# Mutating a minibinder against a Propionibacteriaceae excisionase family DNA binding protein

Target sequence: MAAWAGMEHPRREIEVETVQSAARRLGVCPKTVRRMISDGRLPAYRLGPRMLRLDPADVDRLLQRAS

Starting binder, 81 residues: PMSDDEYERMVRELFRQMVERYGEENARRIMARIFRRFTRYLELDAAGRREEAPALFDELDMNLEDAAAFKRYLERQRRRQ

Predicted starting complex, target first:
Amino acid sequence: MAAWAGMEHPRREIEVETVQSAARRLGVCPKTVRRMISDGRLPAYRLGPRMLRLDPADVDRLLQRAS
Amino acid sequence: PMSDDEYERMVRELFRQMVERYGEENARRIMARIFRRFTRYLELDAAGRREEAPALFDELDMNLEDAAAFKRYLERQRRRQ
């Protein structure tokens, strides 16, 4: 029973990331993140005229390549 | 400002992209979280209480006029249901 309660791990919600969060993680300003999106280097989801959301895995890939 | 039809197409396309990448269950959760946080943002801004959730306001990259238009769109969708 207790071992199977651990099998009901709290669901890990997949979260999308903001431009500001990505900027903090990449060590750049938000303008640079927006440029990366505009240049096609960083995929983004658009909700509304200016609201952008990113997949953290895509930001992670940029972090790994910068090394 | 964007029309209701433009917002509707945008939301449908966003949902389709999310389903393709994350599956339907996760896509629904992601979209619900975005709408919930967006609704909370608008409520706090209208009440002059931005200081209560500074991280929430850091998350949004949308001016108040666009945000208000989008909120009116969401409210109309709820009434249709």

The target is an excisionase family DNA binding protein from Propionibacteriaceae. All structures and outcomes here are computed predictions, and none has been tested experimentally.

The site consists mostly of loops. Binder helix 1 lies against target Y45, L47 and G48, and its R21 forms salt bridges with target D55 and D58. Helix 2 covers the hydrophobic target residues I14, V16 and L47. Helix 3 and the following loop reach target T18, R34 and M51, while helix 4 meets target L47 and P49. Each mutant is made from the best design so far, and only improvements are carried forward.

## 1. L14R

The predicted interaction of the L14R mutant is far weaker than that of the starting design. Binder L14, in helix 1, rests against target Y45 and L47, and with arginine there is no reliable bound structure. A long, charged side chain is probably hard to accommodate on this nonpolar patch.

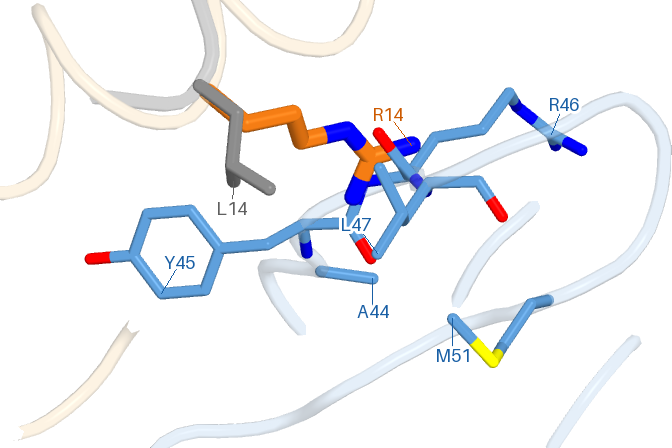
L14R beside target Y45, R46 and L47, with the old side chain in gray, the new one in orange and target residues in blue. Dashes in these pictures mark polar contacts in a single prediction; the text goes by what most predictions agree on, which may be fewer bonds.

## 2. D58S

Computed affinity following D58S turns out about the same, so aspartate stays. Either side chain at this helix 3 position only grazes target Q20, which may be why the charge matters little. Elsewhere, binder A69 picks up contact with target P49, to no evident benefit.

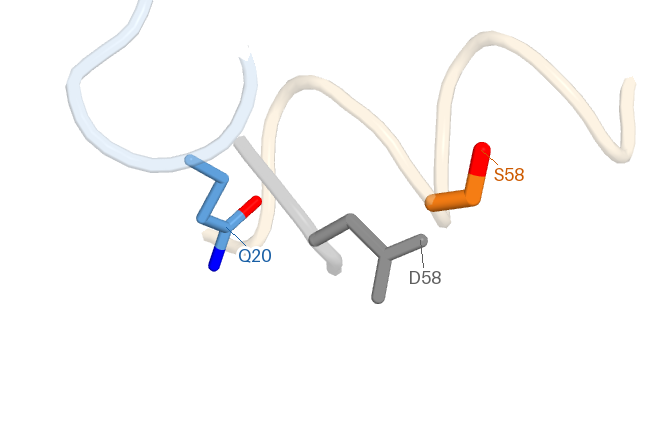
D58S on the binder, next to target Q20.

## 3. P54A

Predicted binding with P54A improves greatly, and the mutation is carried forward. Neither proline nor alanine at this helix 3 position keeps steady contact with the target. Proline lacks the amide hydrogen used in helical hydrogen bonding, so alanine may help the helix form and seat its neighbors.

Consistent with an indirect effect, binder M2 now meets target G48, binder F38 meets target L47, and the backbone of binder D58 hydrogen bonds to target Q20. The salt bridge from binder R33 to target E13 is lost.

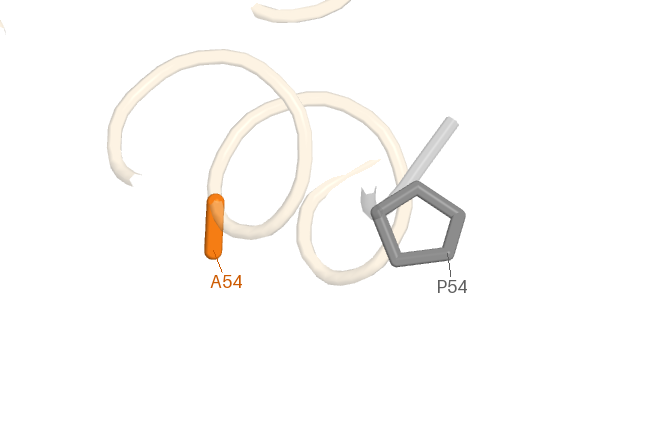
P54A on the binder, with no target residue near enough to be drawn.

## 4. M2D/I30F

Relative to the best design so far, M2D/I30F is expected to bind far worse. Binder M2, in the N-terminal loop, touches target G48 and P49, and I30 in helix 2 touches target I14. The mutant cannot be placed on the target with confidence. Aspartate may forfeit a nonpolar contact, or phenylalanine may crowd the interface, but their effects cannot be separated.

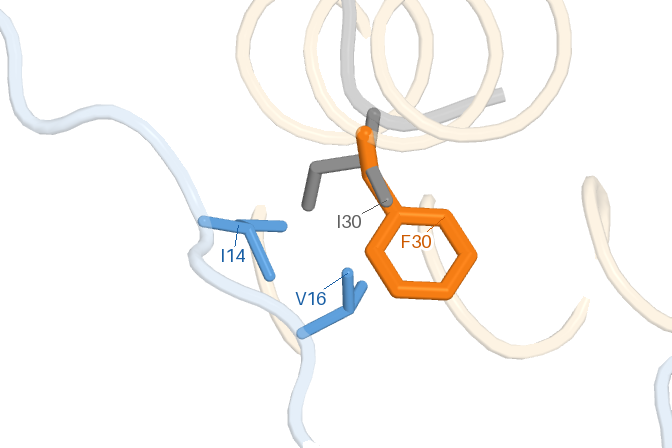
The I30F mutation, with target I14 and V16.

## 5. N26Y

Carrying N26Y, the binder is severely impaired in modelled binding. This helix 2 position contacts target I14 both before and after. The losses lie elsewhere: binder Y7 leaves target P49, binder Y22 no longer packs against target D55, and binder D61 loses its hydrogen bond to the target Q20 backbone. The larger ring may shift how the whole binder sits.

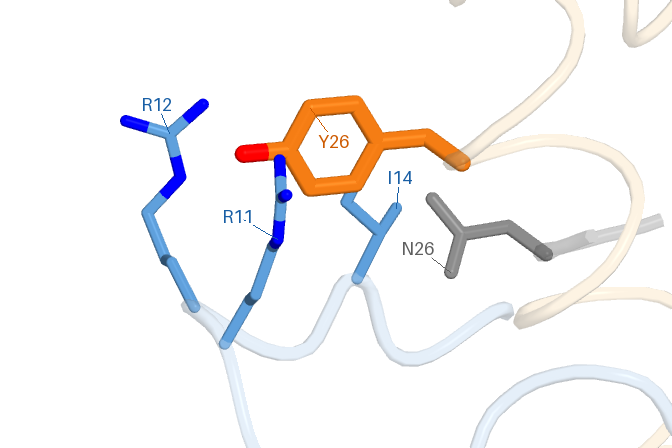
N26Y near target R11, R12 and I14.

## 6. F35I/D61S

In the presence of F35I/D61S, predicted binding appears greatly diminished. Binder F35, in helix 2, only brushes target L47, and isoleucine makes no lasting contact. Binder D61, in the loop after helix 3, lies against target T18 and Q20 and hydrogen bonds to the Q20 backbone. Serine bonds to the backbone of target V19 and Q20 but gives up the packing.

Binder M2 also leaves target G48 and P49, binder Y7 moves from target P49 to L47, and binder Y22 gains contact with target Y45. Either mutation, or both, could cause the decline.

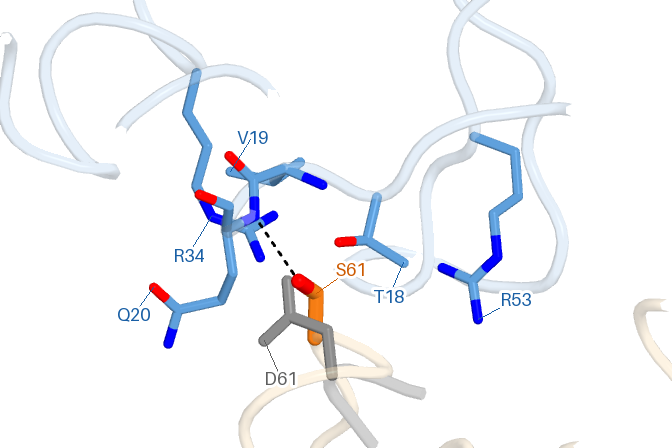
The D61S mutation, with target T18, V19, Q20, R34 and R53.

## 7. E65I

The modelled interaction of the E65I mutant loses much of its strength against the best design so far. Binder E65, early in helix 4, leans on target P49, and the mutant yields no dependable complex. That contact alone hardly explains so large a loss. Possibly the beta-branched isoleucine disturbs the start of the helix, where acidic residues are generally favorable.

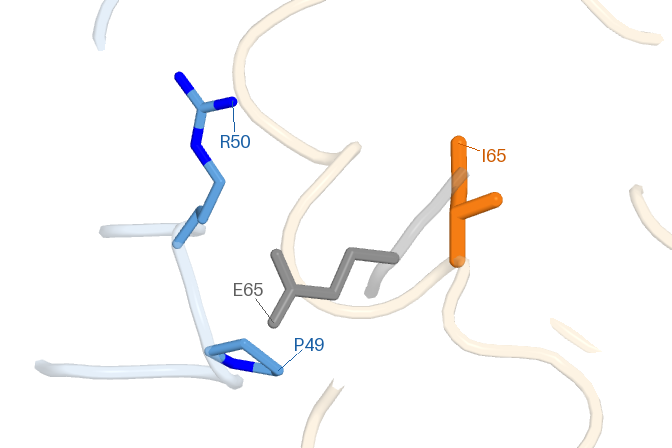
E65I beside target P49 and R50.

## 8. Y22F

Predicted affinity after Y22F comes out essentially unchanged, and tyrosine is retained. Binder Y22, in helix 1, contacts target I14 and D55 and hydrogen bonds to D55. Phenylalanine cannot make that bond, but it keeps the packing and adds target V16. Neighboring binder R21 loses its hydrogen bond to target Y45 and its packing against target D55. The hydroxyl seems dispensable, perhaps because the extra nonpolar contact compensates.

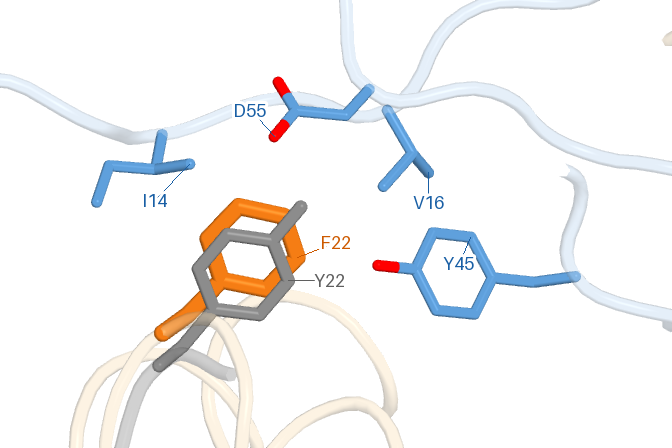
Y22F among target I14, V16, Y45 and D55.

## 9. R21E/E65D

Computed binding with R21E/E65D worsens sharply. Binder R21, in helix 1, forms salt bridges with target D55 and D58 and a hydrogen bond with target Y45, while E65 in helix 4 touches target P49. No trustworthy binding arrangement emerges for the mutant.

Although target R61 is nearby, glutamate at binder position 21 would face those aspartates, making repulsion a plausible cause. E65D may contribute too, since that position has already been sensitive to isoleucine.

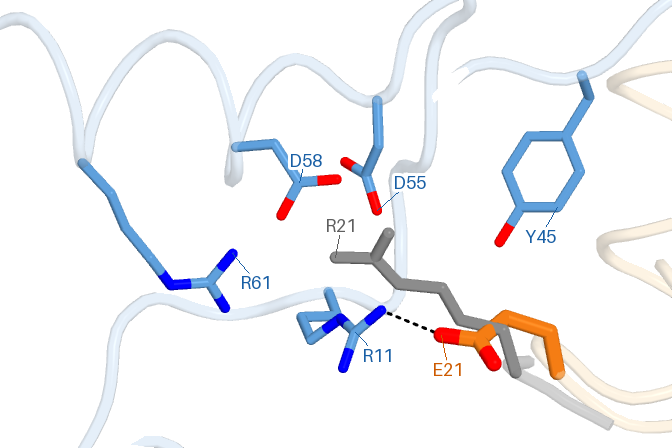
The R21E mutation, with target Y45, D55, D58 and R61.

## 10. D61L

Compared with the best design so far, D61L is predicted to bind far worse. The binder's loop aspartate fits against target T18 and Q20 and accepts a hydrogen bond from the Q20 backbone. With leucine, the binder's placement becomes uncertain. A leucine side chain cannot hydrogen bond, so it would probably cover a backbone amide while leaving it without a partner.

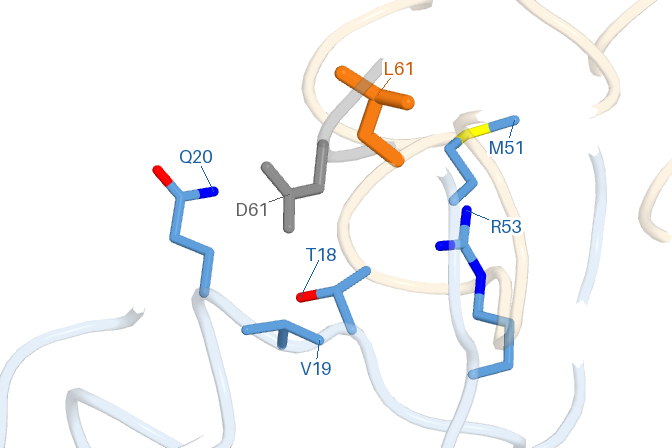
D61L near target T18, V19 and Q20.

## 11. F38M

With F38M, the binder is improved in predicted binding, and the mutation joins P54A. Binder F38, in helix 2, contacts target L47 and M51, whereas methionine keeps only M51. Binder Y22 gains contact with target Y45, and binder Y7 loses target P49. A flexible, less bulky hydrophobic side chain may let the surrounding surfaces settle together, even though it touches less of the target itself.

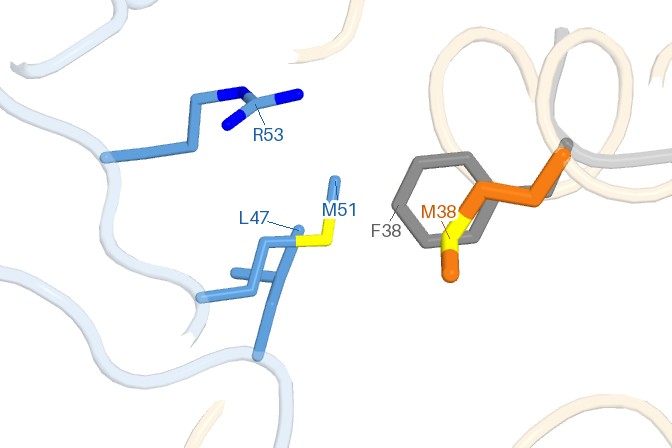
F38M with target L47, M51 and R53.

## 12. A69L

In the presence of A69L, modelled binding appears unaffected, so alanine stays. Both residues at this helix 4 position touch target P49. Binder L60 gains contact with target M51, and binder D61 trades its bond to the target Q20 backbone for salt bridges with target R34 and R50. Binder D66 loses contact with target P49. These gains and losses may roughly cancel.

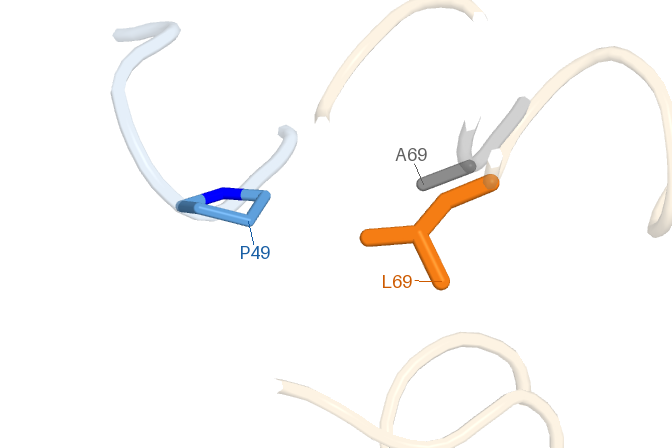
A69L next to target P49.

## 13. D66H

The interaction made by the D66H mutant is predicted to lose strength. Binder D66, in helix 4, nestles against target P49, R50 and M51 and hydrogen bonds to the backbone of R50 and M51. Histidine touches target L47 and M51 but makes neither bond, suggesting that a small carboxylate suits this loop's amides better.

Binder E59 gains a hydrogen bond to target T18, and binder D61 a salt bridge to target R34. Meanwhile, binder M10, I34 and D61 lose packing against target R46, L47 and T18, respectively.

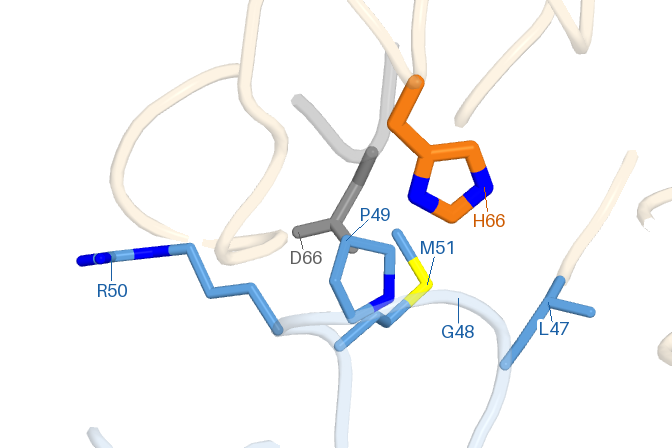
D66H alongside the target stretch from L47 to M51.

## 14. L14M

Expected affinity following L14M turns out about equal, and the mutation is not kept. Leucine in helix 1 contacts target Y45 and L47, while methionine contacts only L47. Reaching Y45 from here therefore seems optional. Since a long, neutral side chain is tolerated, charge looks like a likely part of the earlier problem with arginine.

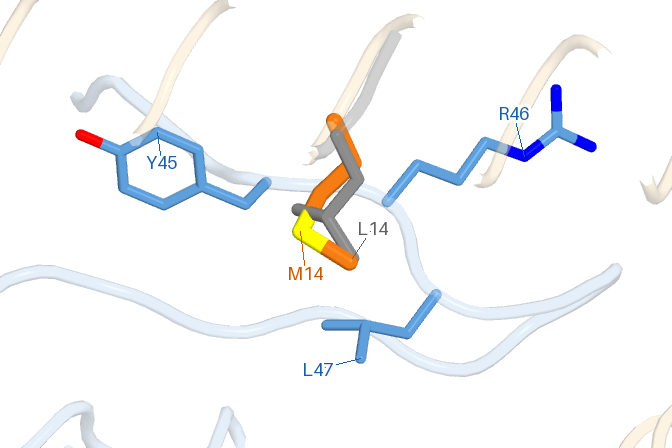
L14M beside target Y45, R46 and L47.

## 15. L60P

Predicted binding with L60P worsens drastically. Binder L60, in helix 3, hydrogen bonds through its backbone to target R53, and the proline mutant has no convincing bound structure. Proline probably distorts the helix and displaces that backbone. This echoes P54A, where removing a proline from the same helix is favorable.

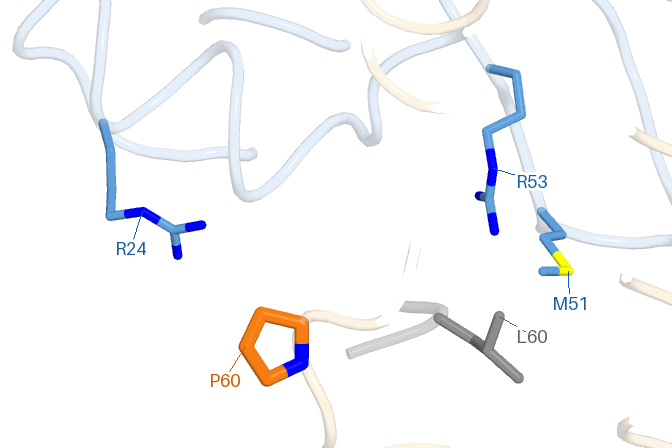
L60P with target R24, M51 and R53.

## 16. L14A/M38L

Relative to the best design so far, L14A/M38L is expected to bind better, and both mutations are carried forward. In helix 1, leucine's packing against target Y45 and L47 gives way to alanine's faint contact with target Y45, R46 and L47. In helix 2, L38 keeps methionine's contact with target M51.

Binder M31 now reaches target L47 and binder D66 reaches target G48, while binder A69 leaves target P49. The smaller residue at position 14 may give the target loop room to settle, but neither mutation is tested alone, so the credit belongs to the pair.

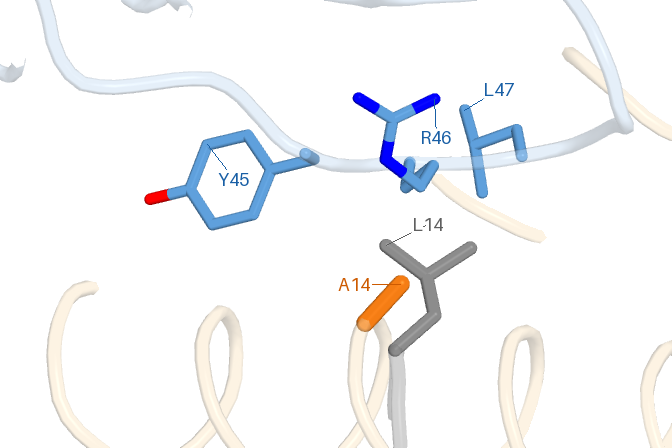
The L14A mutation, with target Y45, R46 and L47.

## 17. A14S

Carrying A14S, the binder is about unchanged in computed binding, so alanine remains. Where alanine in helix 1 only skims target Y45, R46 and L47, serine hydrogen bonds to the target R46 backbone. Binder Y7 also gains contact with target G48. The new bond may just repay the cost of removing water from the hydroxyl.

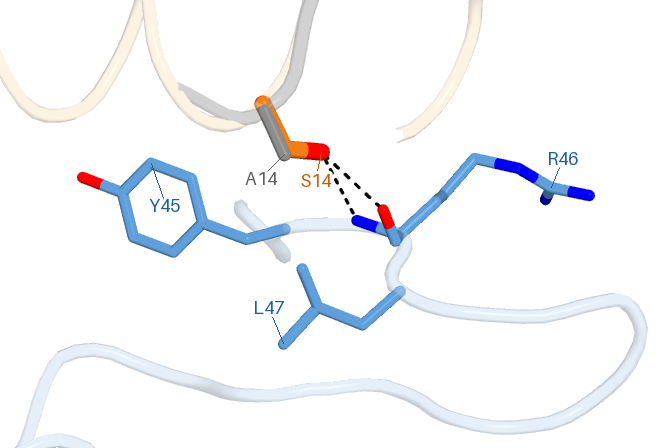
A14S beside target Y45, R46 and L47.

## The best design and what this target wants

The best design overall is mutant 16, which differs from the start by L14A/F38L/P54A and is predicted to bind far better, with a confidently modelled interface.

Final sequence: PMSDDEYERMVREAFRQMVERYGEENARRIMARIFRRLTRYLELDAAGRREEAAALFDELDMNLEDAAAFKRYLERQRRRQ

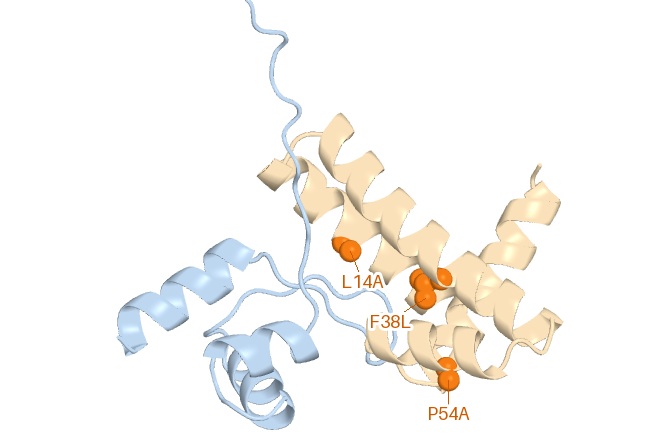
The whole final complex, with the target in pale blue, the binder in pale orange and the side chains changed by L14A/F38L/P54A as orange spheres.

The predictions favor a largely hydrophobic face against the target's loops. Binder M10, M18, M31 and I34 cover the target stretch from Y45 to G48, and binder I30 covers target I14 and V16. Either tyrosine or phenylalanine serves at binder position 22. At position 38, facing target M51, methionine is preferred to phenylalanine, and leucine does well together with A14. Position 14 accepts several neutral side chains, including small ones.

Around that face, the predictions favor keeping specific polar partners: binder R21 opposite target D55 and D58, binder D61 at the backbone of target V19 and Q20, and binder D66 at the backbone of target R50 and M51. The case for R21 is less direct, since it is only changed in a double mutant. The models also favor keeping binder E65 beside target P49, and a proline-free helix 3 whose backbone can bond to target Q20 and R53.

For predicted affinity, the things to avoid in the binder are arginine at 14, tyrosine at 26, proline at 54 or 60, leucine at 61, isoleucine at 65 and histidine at 66, along with the pairs M2D/I30F, F35I/D61S and R21E/E65D.